User: The target is the peptidase C58 YopT-type domain-containing protein from Candidatus Hamiltonella defensa.

Target sequence: MLEKNDLTKIDCNQVKNNETHDKFVSRSIDLITLNKHKGENIYILFSSSSSKYKSGHAAAIMIENQQNKVKIIFSDPSHKLFIFDYPEYFEKWFRFACSNHFWYKNCDLFRIESHIKLKK

Starting minibinder: MRKLKMEMEFVNEDGEEVEVEVRVDENGNITSVKVKVGDEEVVVKKLTPEELKELLKKLLKNDAEVMVMAGDGVLAIETPKPFEARFKDEE

A model of the two together, with the target as the first chain:
Amino acid sequence: MLEKNDLTKIDCNQVKNNETHDKFVSRSIDLITLNKHKGENIYILFSSSSSKYKSGHAAAIMIENQQNKVKIIFSDPSHKLFIFDYPEYFEKWFRFACSNHFWYKNCDLFRIESHIKLKK
Amino acid sequence: MRKLKMEMEFVNEDGEEVEVEVRVDENGNITSVKVKVGDEEVVVKKLTPEELKELLKKLLKNDAEVMVMAGDGVLAIETPKPFEARFKDEE
Repeated sequence: MLEKNDLTKIDCNQVKNNETHDKFVSRSIDLITLNKHKGENIYILFSSSSSKYKSGHAAAIMIENQQNKVKIIFSDPSHKLFIFDYPEYFEKWFRFACSNHFWYKNCDLFRIESHIKLKK
Repeated sequence: MRKLKMEMEFVNEDGEEVEVEVRVDENGNITSVKVKVGDEEVVVKKLTPEELKELLKKLLKNDAEVMVMAGDGVLAIETPKPFEARFKDEE
């Protein structure tokens, strides 16, 4: 998905669930949404893992910032697509998912790898 | 805060295209759900999150796990089937 030549990696951050669930989720949201300040089109390789269950899940997050309107798109390899017209909607959905979704609720590590797509 | 509208699309077990529109007020209450299956359309008012969950299970026509949460201006839905969901201002 993010292997095309016009994408350039910016950074990679990891968040460990080693304090409270609320801090784990909040730090992850901050790291994801701060990408809106890095350019107009940011692509994130997002992954979650659980050492307890020896499992992991990957997704792509796209952040589009046009004329101060920020849209976040969460894309799952299982062909699920979530489109959030405001970062606030993504934040609330992400908190819910981290508490209830079987792919995320027992995770102890998130990896957030940001890339930028430069316009011609 | 904002009044939320969620639009969801998927294909059920019978191959029918299903569209679901959920409206949530600023207090987090589900105020209406509009469902379109093929050329049939139904509007249901004032569902609880549990009622919406049961409705979606019936629309998916399978026993897959469905998760619904409404409140804090969020609605989250998960199923093993492909779907698209868009979260926007109600207008």

All structures and binding changes here are computed predictions, not measurements.

Label the binder's L75D+P82Q variant as a predicted gain, loss, or neutral for binding.

Model: A large predicted loss. Binder L75 grazes target W93 and binder P82 rests against target H79, but the variant has no reliable bound pose. A charge replacing a hydrophobic strand residue, or a loop loosened by losing proline, could be responsible. The starting design remains the parent sequence.

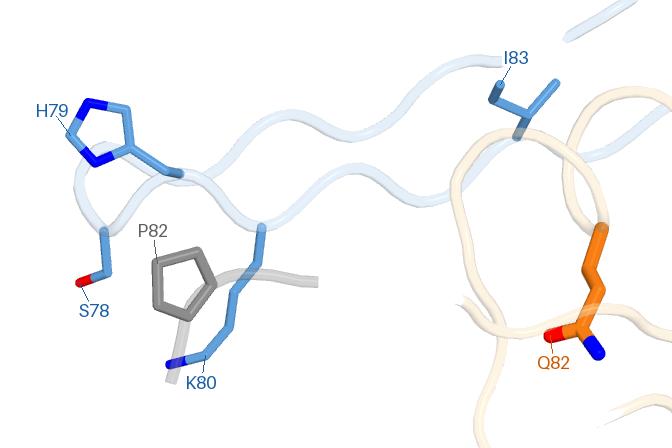
P82Q overlaid on the parent's pose near target H79 and K80, with the old side chain gray, the new one orange and target residues blue. These views use one predicted model apiece and draw its polar contacts as dashes; the text counts only contacts that most of the models share.

User: Is L4Y likely to harm binding?

Model: No, it is predicted to help. Both residues, on the binder's first strand, touch Y89 in a target helix, and tyrosine's ring probably offers that aromatic neighbour a broader surface. L4Y enters the parent sequence.

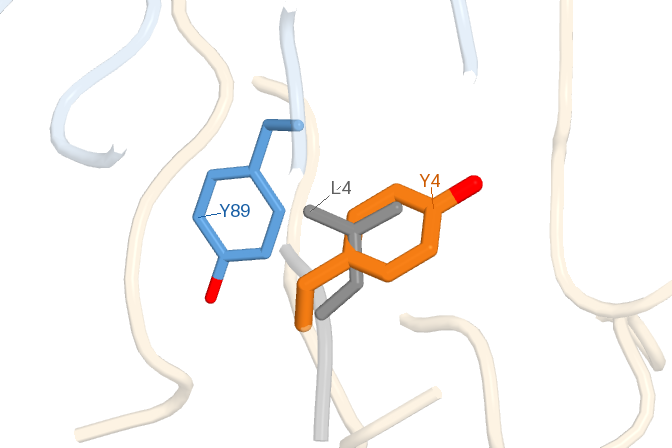
L4Y beside target Y89.

User: Suppose someone swaps in E84L+F87E. Would that be an upgrade?

Model: No, a large predicted downgrade, and it is dropped. Both positions lie on the binder's last strand, which pairs with a target strand. Binder E84 contacts target L81 and I83, while binder F87 nestles against target F84 and Y89. The variant cannot be placed confidently, plausibly because glutamate brings charge into that aromatic patch.

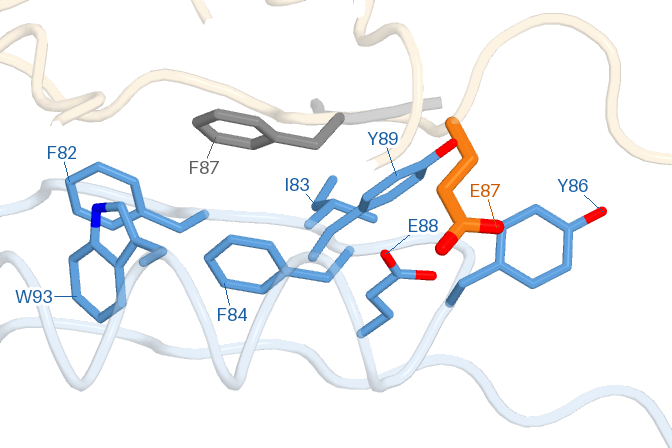
F87E overlaid on the parent's pose among target F84, Y89 and W93.

User: How would you label E84V+F87Y: gain, loss, or neutral?

Model: A predicted gain, and both edits are kept. Binder V84 touches target L81 but no longer I83. Binder Y87 keeps the backbone hydrogen bonds to target I83 and D85 and the aromatic contacts, and also reaches target W93. Elsewhere, binder A85 gains contact with target F82, and binder M69 loses target N100. Extending the ring may help, but this step cannot separate the edits.

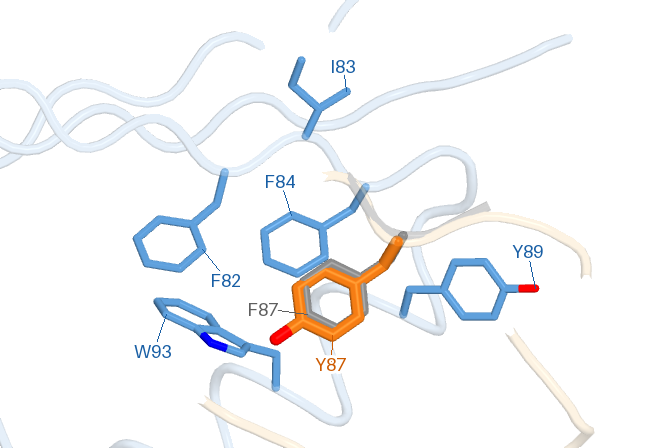
F87Y among target F84, Y89 and W93.

User: Is V84K likely to be harmful?

Model: No, it is predicted to be neutral. Lysine touches target L81 as valine does, presumably through the hydrocarbon part of its side chain. The parent sequence keeps V84.

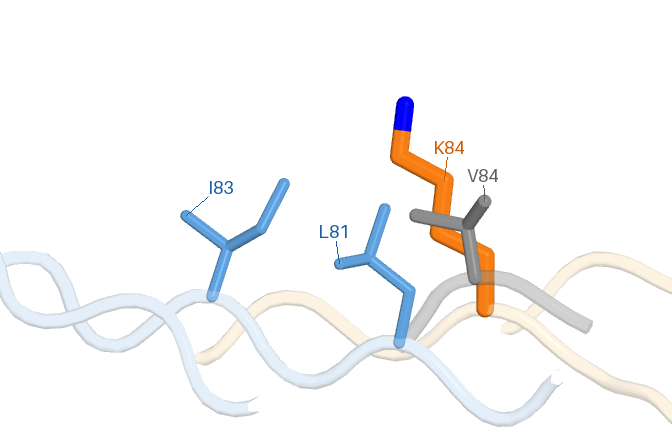
V84K beside target L81 and I83.

User: Would swapping in R2M+R86D be an upgrade?

Model: No, a steep predicted downgrade, so neither edit stays. Binder R2, in a loop, forms a salt bridge with target E88 and a hydrogen bond with target Y89. Binder R86 leans on target I83 and pairs with target D85, though near the target's positive K71. No convincing complex emerges for the variant, perhaps because both salt bridges go and aspartate repels target D85.

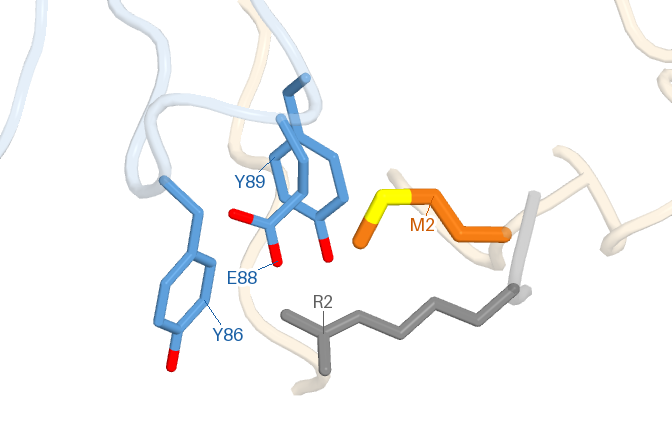
R2M overlaid on the parent's pose near target Y86, E88 and Y89.

User: Label F83W+V84P as gain, loss, or neutral.

Model: A large predicted loss, leaving the parent sequence unchanged. Binder F83 lies against target K80 and F82 and bonds to the backbone of target L81, a residue binder V84 also touches. The variant finds no dependable pose. Proline lacks a backbone NH and may distort the pairing strand, while tryptophan may be too bulky.

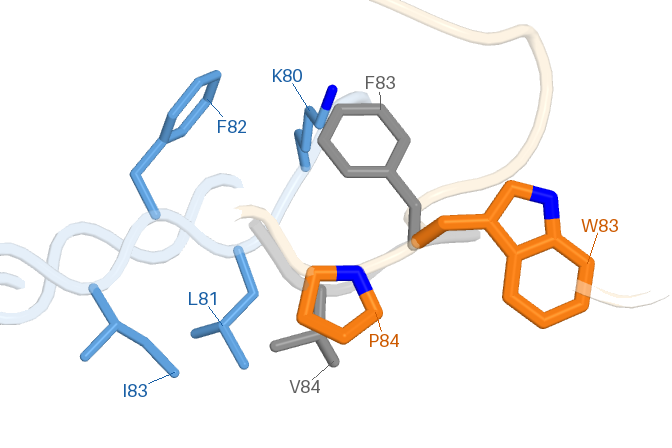
F83W+V84P beside target K80, L81, F82 and I83.

User: Is Y4W likely to hurt binding?

Model: Yes, it is predicted to hurt. Tryptophan still meets target Y89, so the contacts don't explain the drop. Tyrosine may simply fit better than either the smaller leucine or the larger tryptophan, and it stays.

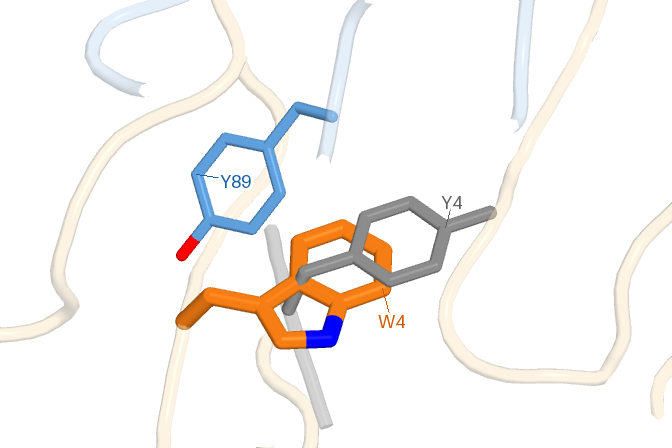
Y4W beside target Y89.

User: Suppose R2V goes in. Is that an upgrade?

Model: No, more of a wash in the prediction, and binder R2 stays. Valine only brushes target E88 and Y89, giving up the salt bridge and hydrogen bond. Those bonds therefore seem dispensable, which casts suspicion on R86D in the earlier pair.

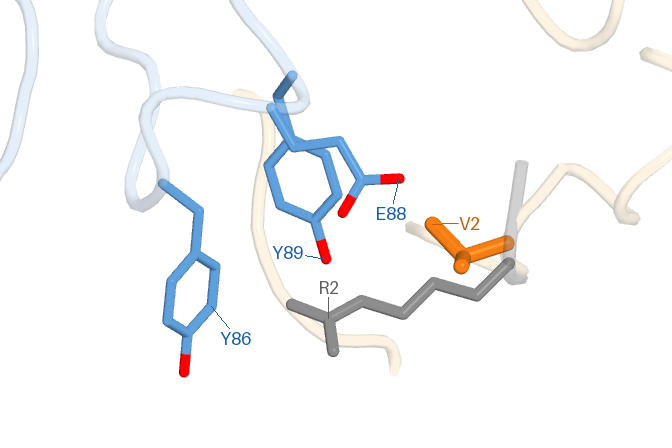
R2V near target Y86, E88 and Y89.

User: Is G71M a gain, a loss, or neutral?

Model: A predicted loss, so it is left out. Binder G71, on the fifth strand, hardly reaches target F96, whereas methionine presses against it. Crowding, or losing glycine's backbone freedom, may outweigh the added contact.

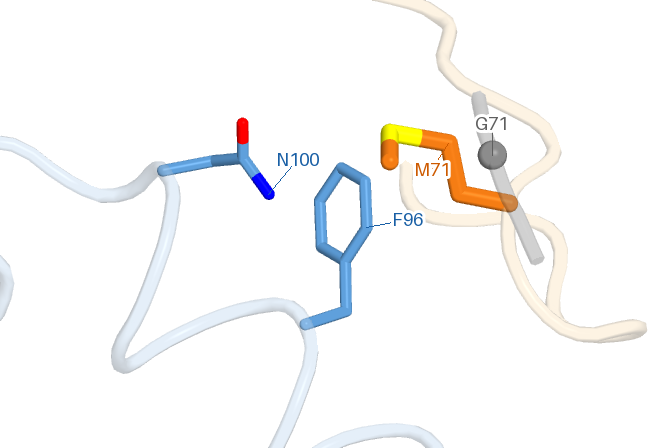
G71M near target F96 and N100.

User: Is V22I+V74F likely to be harmful?

Model: No, it is predicted to be beneficial, and both edits join the parent sequence. On the binder's sixth strand, V74 touches target K92 and F96, while F74 meets target Y89, K92 and W93. A ring plausibly suits this aromatic helix face. Binder position 22, on the second strand, has no lasting target contact either way, but could contribute through the fold.

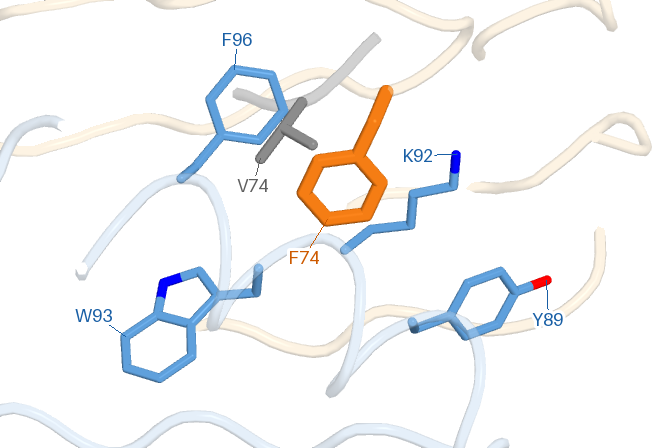
V74F among target Y89, K92, W93 and F96.

User: Would V84K be an upgrade on this parent sequence?

Model: Yes, a predicted upgrade, and it is carried forward. Either residue still touches target L81, so the contacts don't reveal why a previously neutral edit now helps. Its value may depend on V22I+V74F, or reflect variation between predictions.

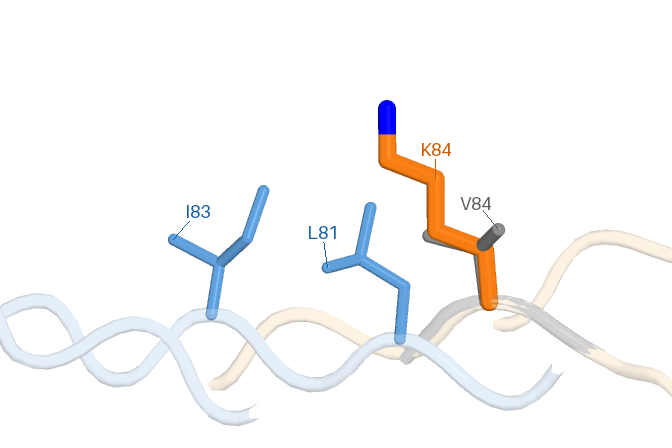
V84K next to target L81 and I83.

User: Label D89A as gain, loss, or neutral.

Model: A predicted loss. Binder D89, on the last strand, hydrogen-bonds to target Y86 and Y89. Alanine still touches the former and bonds to the latter through its backbone, but has no side chain able to accept hydrogen bonds. That is the likely cost, and the aspartate stays.

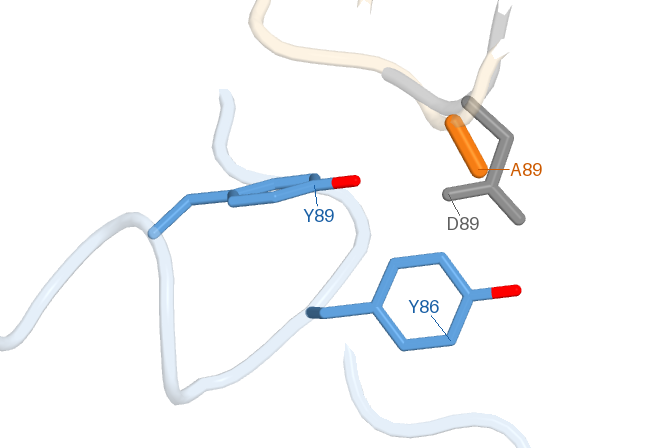
D89A beside target Y86 and Y89.

User: Is M67L+Y87F likely to harm binding?

Model: Yes, the predicted harm is large, and the pair is discarded. On the binder's fifth strand, M67 skims target N100, and leucine skims both that and target F96. Binder F87 retains tyrosine's backbone bonds and its contacts with target F84 and Y89. Target F96 gains binder E78 as a neighbour and loses binder F74. These modest shifts don't clearly account for the drop.

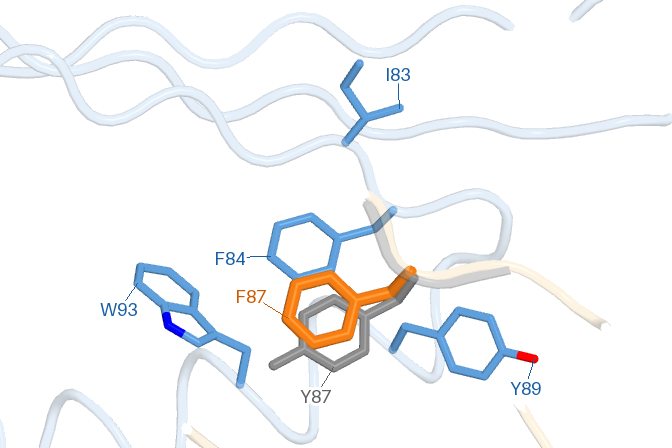
Y87F among target I83, F84, Y89 and W93.

User: Suppose someone swaps in M69L+Y87F instead. An upgrade?

Model: No, a large predicted downgrade, also discarded. Leucine at binder position 69, on the fifth strand, contacts target F96 and N100 as methionine does. Binder position 87 keeps its partners, and binder K81 adds a backbone hydrogen bond with target K80. The contacts leave this result unexplained.

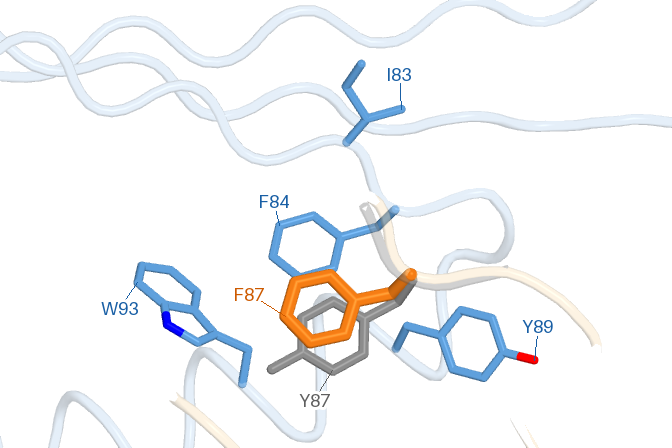
Y87F near target F84, Y89 and W93.

User: Gain, loss, or neutral for K81I+Y87F?

Model: A large predicted loss, so the parent sequence stands. Binder loop position 81 only grazes target K80 with either residue, binder position 87 keeps its contacts, and binder R2 gains a salt bridge with target E88. Y87F is common to these losing pairs, making it a suspect.

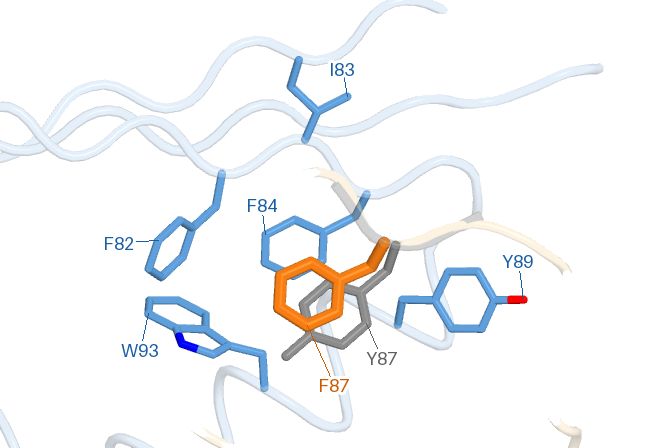
Y87F with target F82, I83, F84, Y89 and W93.

User: Is Y87F alone likely to be harmful?

Model: Yes, it is predicted to harm binding, so binder Y87 stays. Both rings touch target F84 and Y89, with the same backbone bonds. Binder F74 loses target F96, while binder K81 gains a backbone hydrogen bond with target K80. This step suggests that the hydroxyl matters, although no hydrogen bond from it to the target appears. The pairs fare worse still, so M67L, M69L and K81I may each add a cost.

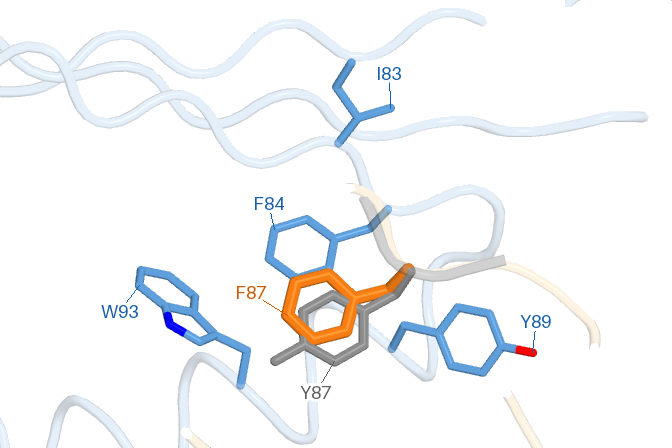
Y87F beside target I83, F84, Y89 and W93.

User: Which design comes out best overall?

Model: The one carrying L4Y+V22I+V74F+E84K+F87Y. It has a confidently modelled interface and is predicted to bind far better than the starting design.

Its sequence: MRKYKMEMEFVNEDGEEVEVEIRVDENGNITSVKVKVGDEEVVVKKLTPEELKELLKKLLKNDAEVMVMAGDGFLAIETPKPFKARYKDEE

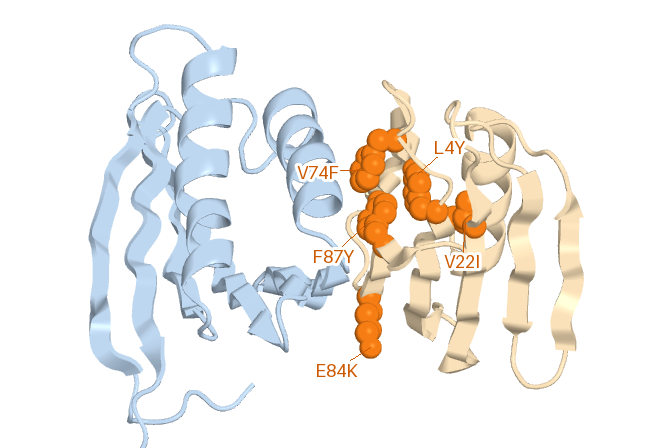
The whole final complex, with the target pale blue, the binder pale orange and side chains that differ from the start as orange spheres.

User: What does this target want from a binder?

Model: The predictions favor an intact strand whose backbone, at binder F83, A85 and Y87, pairs with the target from H79 to D85. Along it, they favor tyrosine at 87 against target F84 and Y89, a hydrogen-bond acceptor such as aspartate at 89, and probably arginine at 86 opposite target D85. Lysine at binder position 84 matches or beats valine.

They also favor covering the target's helix with aromatic and hydrophobic side chains: binder Y4 on target Y89, binder F74 across target Y89, K92, W93 and F96, and binder M69 on target F96 and N100. The salt bridge from binder R2 appears optional.

In the binder, they argue against tryptophan at 4, methionine at 71, phenylalanine at 87 and alanine at 89. Acidic residues at 75, 86 or 87 and proline in the pairing strand also look worth avoiding, though that evidence comes only from combined edits.